# Nanobody variants against 2-oxo-4-hydroxy-4-carboxy-5-ureidoimidazoline decarboxylase

The target is 2-oxo-4-hydroxy-4-carboxy-5-ureidoimidazoline decarboxylase from Micrococcales.

Target sequence: MDLIEFDRLPAGEARDVVRPCLDVDRWIDTVVAGRPFESVAAAAEFARTAASPLQPQEIDAALAHHPRIGEKAEGDSAEAAHSSREQAGLGALETDVEERLRAGNAAYEERFDRVFLIRAAGRTPAEILSELDRRMANSDDEEIAEVGAQLIEIAVIRLEGILS

Starting nanobody, numbered sequentially: QVQLQESGGGLVQAGGSLRLSCAASGISISRFLMAWYRQTPGKQRERIAIIKTDGVPFYVDSVKGRFTISRDDAKNTMYLQMNSLIPEDTAVYYCNLLSARGGTLEDFWGRGTQVTVSS

Computed backbone of the complex, before any changes:
């Protein structure tokens, strides 16, 4: 869908278009209210701060749509299609890298009681493992802020993809 | 009846500052994004700044770093602090609410406030 088409949608349809980017009503409503946008870049910049920082309950709800790194999202939803495209750049994982990601995911989930979330688009497997190691050292408050930042970064990339 | 009233415009020399106000009545602004616009003769209104409900601003490049948008929901008023003014900032300035519905239902335009920047 191009930007002009999005800007013309009834608000209810516009909300449905952007919900797969980030299923947080505060973010969705702000992005829709900001229409019309002069460019995709302007829309992305606006959306980056539309609900920053995310509240903890917003983060928990949004995480339900995100599979673990190295796993496929289930079903044929728009969210699953976004997730599959975002991980496509990882390619076939070497066995040792795959094992390290699984172990890292398990350790992260044990420590923080949530799936490890990171913007996979534009990162190598080595960069993802490095971030996982770094974030294991975060406090609970530091880590939930990081998760919120990653959710917003993913949302902006998805929005750019929808509007191009 | 919703009304928005702009004030604070005037004549100022280049490099100077002005502070505009947008007072709302008939509606609480607290649930709305608010925006400042400007219009020069023969051109369409241009949206230059938005303030989100949580106070986070968004600016077009031509005013970024020079203008500061703010809101005081308790006073039902939005502001635009304009610094480092240049002759190209000369325009009638308007405020408005942004609707989550989208489309053309921005029926609350006031008379605006004239800003004139002399060289």
């Amino acid at each position: 869908m191009d930007l002009i088409e999005f800007d013309r949608l009834p608000a209810g349809e516009a909300r449905d278009v952007v919900r797969p980017c980030l299923d947080v009503d505060r973010w969705i409503d702000t992005v829709v209210a900001g229409r019309p946008f002069e460019s995709v870049a302007a829309a992305a910049e606006f959306a980056r701060t539309a609900a920053s920082p995310l509240q903890p309950q917003e983060i928990d709800a949004a995480l339900a749509h995100h599979p673990r790194i190295g796993e496929k999202a289930e079903g044929d939803s728009a969210e699953a299609a976004h997730s599959s495209r975002e991980q496509a750049g990882l390619g076939a994982l070497e066995t040792d890298v795959e094992e390290r990601l699984r172990a890292g995911n398990a350790a992260y989930e044990e420590r923080f009681d949530r799936v490890f979330l990171i913007r996979a688009a534009g990162r190598t497997p080595a960069e993802i493992l490095s971030e996982l190691d770094r974030r294991m050292a975060n406090s609970d408050d530091e880590e939930i802020a990081e998760v919120g930042a990653q959710l917003i970064e993913i949302a902006v990339i998805r929005l750019e993809g929808i509007l191009s | 009846q919703v009304q928005l009233q702009e004030s604070g415009g005037g004549l100022v020399q280049a490099g100077g500052s002005l502070r505009l106000s947008c007072a709302a009545s008939g509606i609480s602004i607290s649930r709305f994004l608010m925006a400042w616009y400007r219009q020069t003769p023969g051109k369409q209104r241009e949206r230059i700044a938005i303030i989100k409900t949580d106070g986070v601003p968004f600016y077009v490049d031509s005013v970024k770093g020079r203008f500061t948008i703010s809101r005081d929901d308790a006073k039902n008023t939005m502001y635009l602090q304009m610094n480092s003014l240049i002759p190209e900032d000369t325009a009638v300035y308007y405020c408005n609410l942004l609707s989550a519905r989208g489309g053309t239902l921005e029926d609350f335009w006031g008379r605006g406030t004239q800003v004139t920047v002399s060289s």

All structures and effects on binding described here come from computation, and none has been measured.

## The CDR loops and the target's helices

The first variant changes the nanobody's I to T at position 50, in CDR2, and G to Y at position 102, in CDR3. I50 rests against the target's F46, while G102 has no stable partner. The variant ranks far lower than the starting design, which remains the incumbent, and no reliable binding pose emerges. A smaller, polar threonine may suit the aromatic F46 poorly, or tyrosine may crowd CDR3.

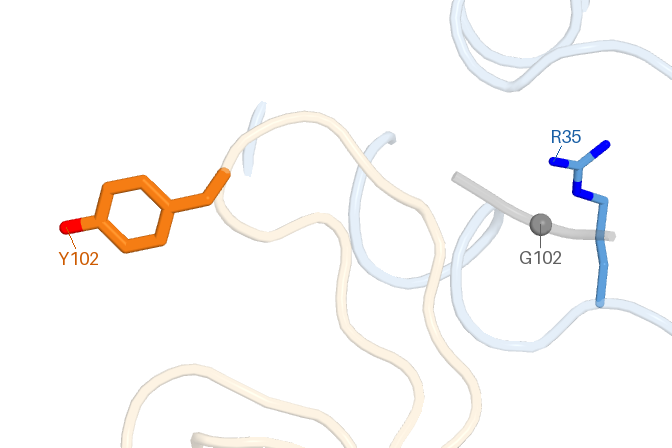
G to Y at position 102 near target R35, overlaid on the earlier pose, with the old side chain gray, the new one orange and target residues blue. Each close-up shows one of several predicted models, with close polar atoms joined by dashes; the text goes by what most predictions agree on, which may be fewer bonds.

The next variant changes L to F at both positions 33 and 98. In CDR1, L33 packs against the target's T30, and in CDR3, L98 grazes the target's A33. Predicted affinity falls steeply, and the model cannot place the nanobody with confidence. One or both rigid rings may be too bulky where leucine fits.

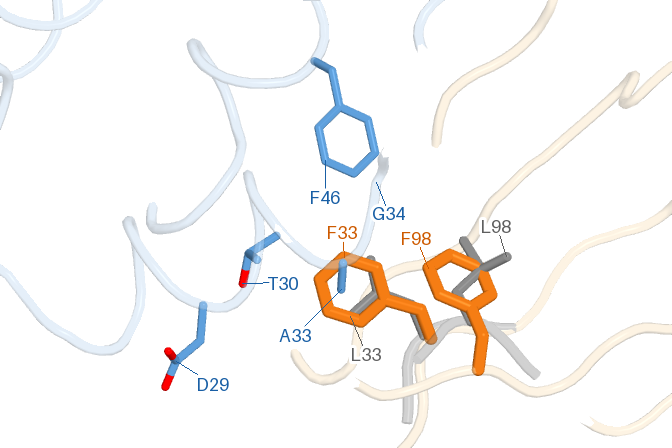
L to F at positions 33 and 98, overlaid on the earlier pose, with target D29, T30, A33, G34 and F46.

A single mutation follows, A to G at position 100, where the alanine lightly touches the target's A11, D29, V32 and A33. It is computed to be strongly unfavorable and leaves the pose uncertain. Glycine removes a methyl group and frees the backbone, so CDR3 may lose both a small anchor and its shape.

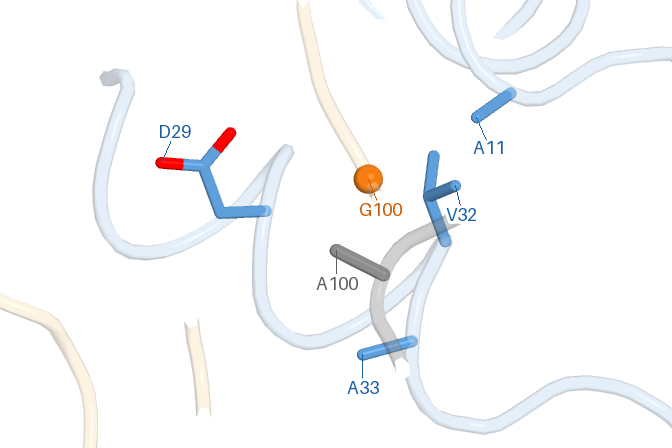
A to G at position 100, with target A11, D29, V32 and A33.

Another variant combines D to N at position 54 with G to D at position 102. D54 only brushes the target's S52, and G102 makes no lasting contact. This pair outperforms the incumbent in silico by a wide margin and replaces it. N54 hydrogen-bonds to the backbone of target T49 and S52, D102 grazes target A11 and G12, and the nanobody's R101 gains a salt bridge with target D29. Unlike aspartate, asparagine can donate hydrogen bonds to backbone carbonyls, a plausible source of the gain, although neither mutation is tested alone.

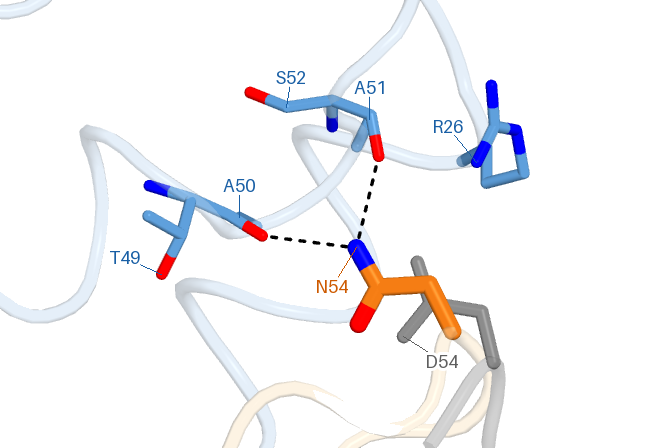
D to N at position 54, with target R26, T49, A50, A51 and S52.

## CDR3 and the patch around target A33

In the new incumbent, A100 packs against target D29, V32 and A33, and the next mutation is A to I at position 100. The variant ranks far lower, with no dependable pose. The loop, as arranged here, may be unable to accommodate a larger, branched side chain.

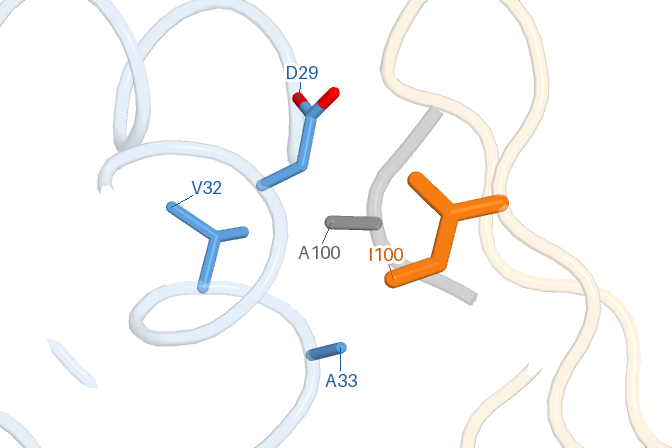
A to I at position 100, overlaid on the earlier pose, with target D29, V32 and A33.

The following variant carries F to Y at position 32 and S to R at position 99. F32 has no steady contact, and S99 lightly touches target A33. Predicted affinity falls. Neither new side chain engages the target. The nanobody's L98 now packs on target A33, but its K52 loses target A50 and its R101 loses the salt bridge to D29, which may explain the decline.

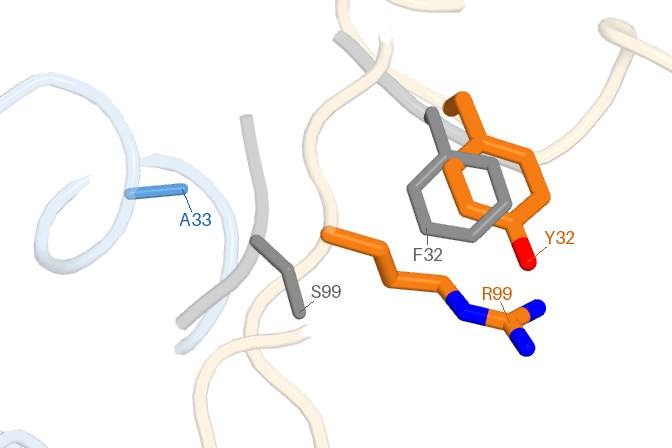
S to R at position 99 and F to Y at position 32, with target A33.

Next, L to G at position 98 accompanies A to I at position 100. L98 skims target A33, while A100 sits against target D29, V32 and A33. The combination is computed to be highly unfavorable and yields no trustworthy pose. Isoleucine alone has the same effect, so removing the nearby leucine side chain evidently does not compensate.

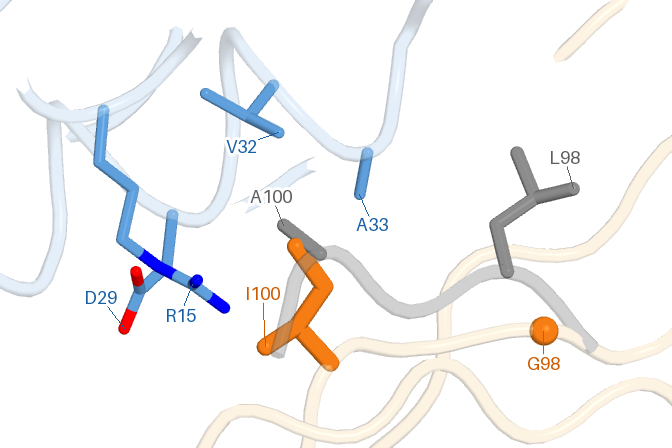
A to I at position 100 and L to G at position 98, with target R15, D29, V32 and A33.

Two charged residues then change: K to R at position 52 and R to E at position 101. K52 lies against target T30, F46, T49 and A50, hydrogen-bonding to T49 and the F46 backbone, and R101 pairs with target D29. The variant underperforms badly in silico, and its placement is unresolved. Glutamate could repel D29, and arginine's broad tip may not fit where lysine does; the two effects cannot be separated.

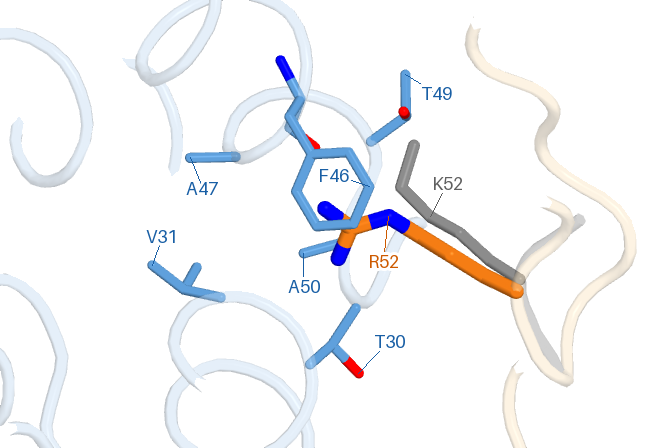
K to R at position 52, overlaid on the earlier pose, with target T30, V31, F46, A47, T49 and A50.

S to R at position 99 is now made alone, replacing the serine that grazes target A33. It ranks lower than the incumbent. R99 finds no stable partner, and although the nanobody's L33 and L98 gain packing on target A33, the bridge from R101 to target D29 again disappears. The arginine seems to act indirectly, by rearranging the loop.

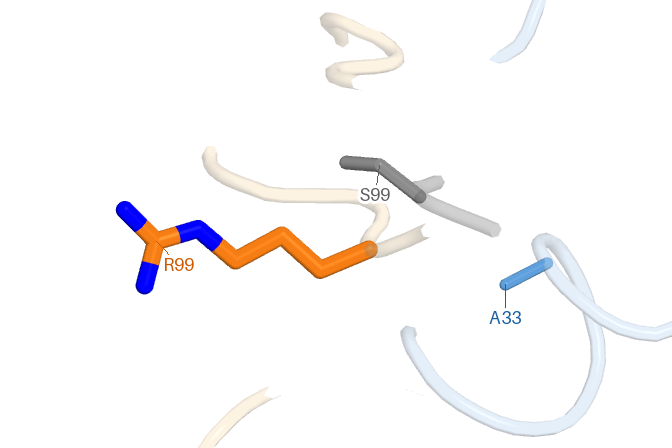
S to R at position 99, with target A33.

The next variant joins S to R at position 99 with A to I at position 100, altering both the light touch on target A33 and the packing on target D29, V32 and A33. Predicted affinity rises, and this variant becomes the incumbent. I100 packs on the same three residues, R99 still has no steady contact, and the nanobody's G103 gains a backbone-to-backbone hydrogen bond with target G12. The R101 salt bridge is lost, as is the packing of K52 on target T49. Since each mutation is unfavorable alone, the benefit belongs to the pair: R99 may reshape the loop so that isoleucine fits against the nonpolar V32 and A33.

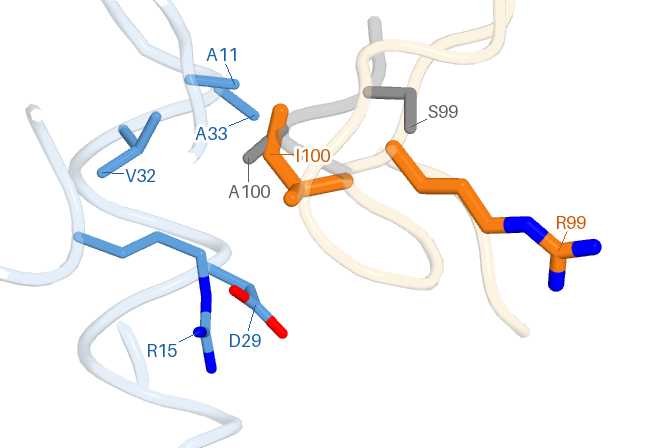
A to I at position 100 and S to R at position 99, with target A11, R15, D29, V32 and A33.

On this background, L to G at position 98 removes a side chain that packs on target A33. The ranking is essentially unchanged, and the incumbent keeps its leucine. G98 makes no steady contact, which suggests that this packing contributes little.

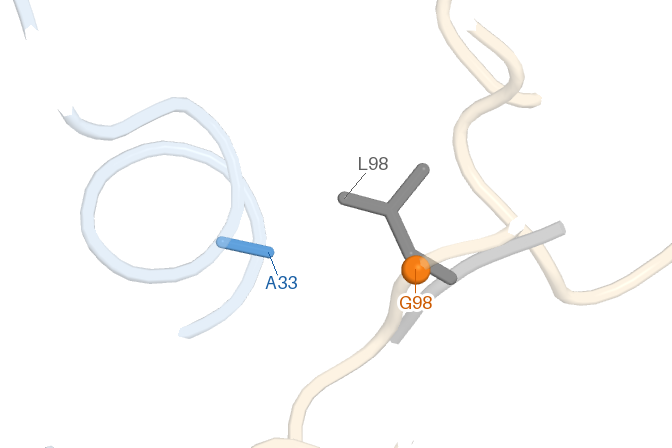
L to G at position 98, with target A33.

## CDR2 at target F46 and the neighboring loops

The next mutation is K to L at position 52. The lysine packs on target T30, F46 and A50 and hydrogen-bonds to T49 and the F46 backbone. The change is computed to be favorable and is carried forward. L52 retains only the packing on F46, and the nanobody's F58 loses contact with target A42. These losses do not explain the gain, but leucine may spare the cost of partly burying a charge beside an aromatic ring.

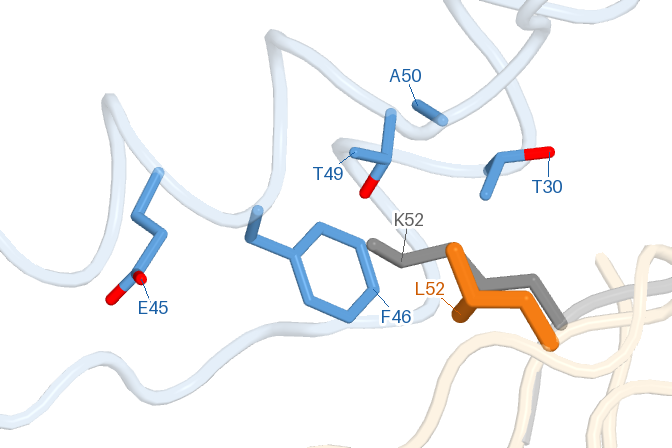
K to L at position 52, with target T30, E45, F46, T49 and A50.

In CDR1, F to Y at position 32 is paired with M to L at position 34, neither original residue having a steady target contact. Predicted affinity stays about level, and the incumbent is retained. The replacements also stay clear of the target, as might be expected of conservative changes outside the interface.

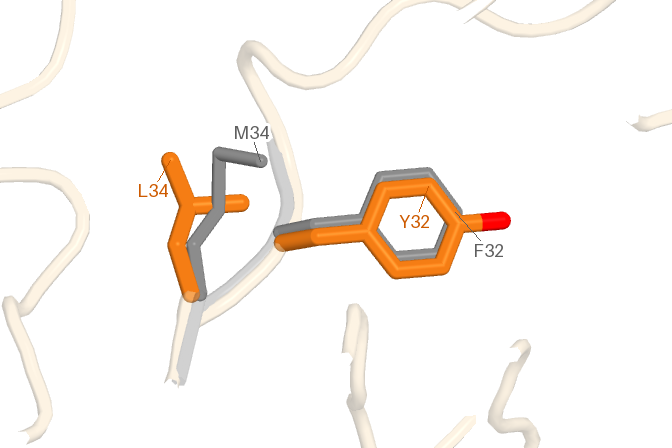
F to Y at position 32 and M to L at position 34, with no target residue near enough to draw.

R to Y at position 99 replaces an arginine that now just brushes target A33. The variant ranks far lower. Y99 has no stable contact, and although the nanobody's D61 gains a backbone hydrogen bond with target E38, the bond between G103 and target G12 is lost. This fits the inference that position 99 sets the loop's shape, with arginine supporting the arrangement that I100 needs.

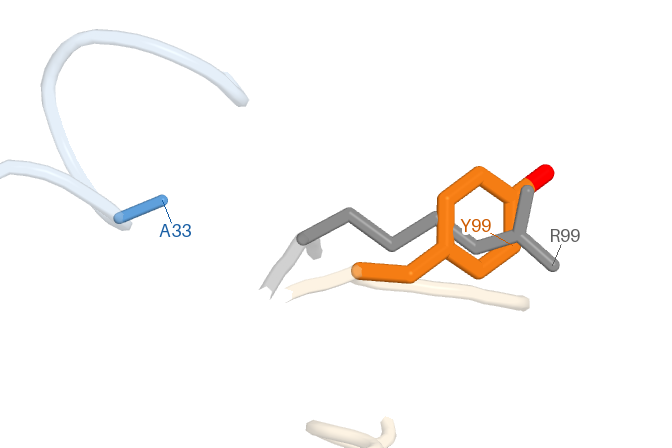
R to Y at position 99, with target A33.

A further variant makes L to G at position 98 and G to F at position 103. L98 grazes target A33, and G103 holds the backbone bond to target G12. Predicted affinity drops sharply, and no convincing pose is found. Because G98 is tolerated in the preceding incumbent, F103 is the likelier cause, its ring perhaps preventing the two backbones from meeting.

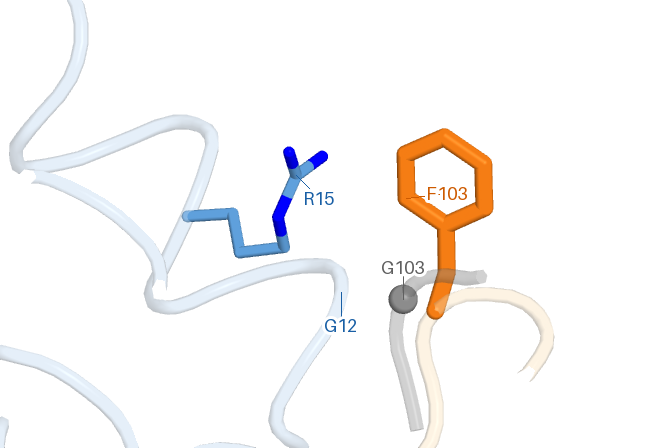
G to F at position 103, with target G12 and R15.

In CDR2, I to W at position 50 comes with F to S at position 58. I50 lightly touches target F46, and F58 packs on target E45 and F46. The variant heavily underperforms the incumbent in silico and has no well-defined pose. Serine cannot reproduce the ring's packing and tryptophan may crowd F46, so either could be responsible.

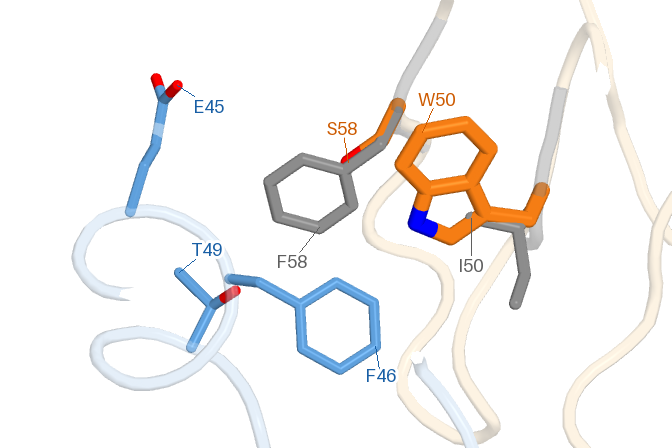
F to S at position 58 and I to W at position 50, overlaid on the earlier pose, with target E45, F46 and T49.

## The interface as a whole

The best design carries L52, N54, R99, I100 and D102. It ranks far higher than the starting nanobody, and its interface is predicted with confidence.

Final sequence: QVQLQESGGGLVQAGGSLRLSCAASGISISRFLMAWYRQTPGKQRERIAIILTNGVPFYVDSVKGRFTISRDDAKNTMYLQMNSLIPEDTAVYYCNLLRIRDGTLEDFWGRGTQVTVSS

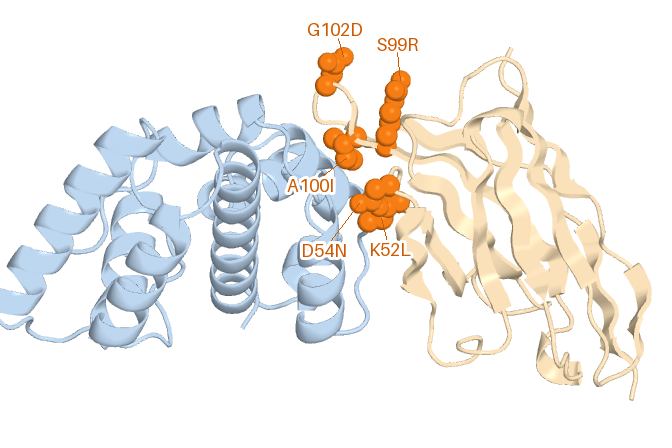
The final complex, with the target pale blue, the nanobody pale orange and side chains that differ from the start as orange spheres.

The predictions favor nonpolar side chains on the target's helices: L52 and F58 against F46, V56 against T49, L33 against T30, and I100 against D29, V32 and A33. That isoleucine is favorable only alongside R99.

The modelled hydrogen bonds go to the target's backbone, from the nanobody's N54 to T49 and S52, from its framework R47 to G34, R35 and P36, and from its G103 to G12. The salt bridge to target D29 appears dispensable, and the nanobody's D61 remains near the like-charged target E38, an untested possible weakness.

The predictions disfavor glycine at nanobody position 100, tyrosine at 99 and probably bulk at 103. They also caution, on the evidence of paired mutations only, against phenylalanine at 33 or 98, threonine or tryptophan at 50, arginine at 52, serine at 58, glutamate at 101 and tyrosine at 102.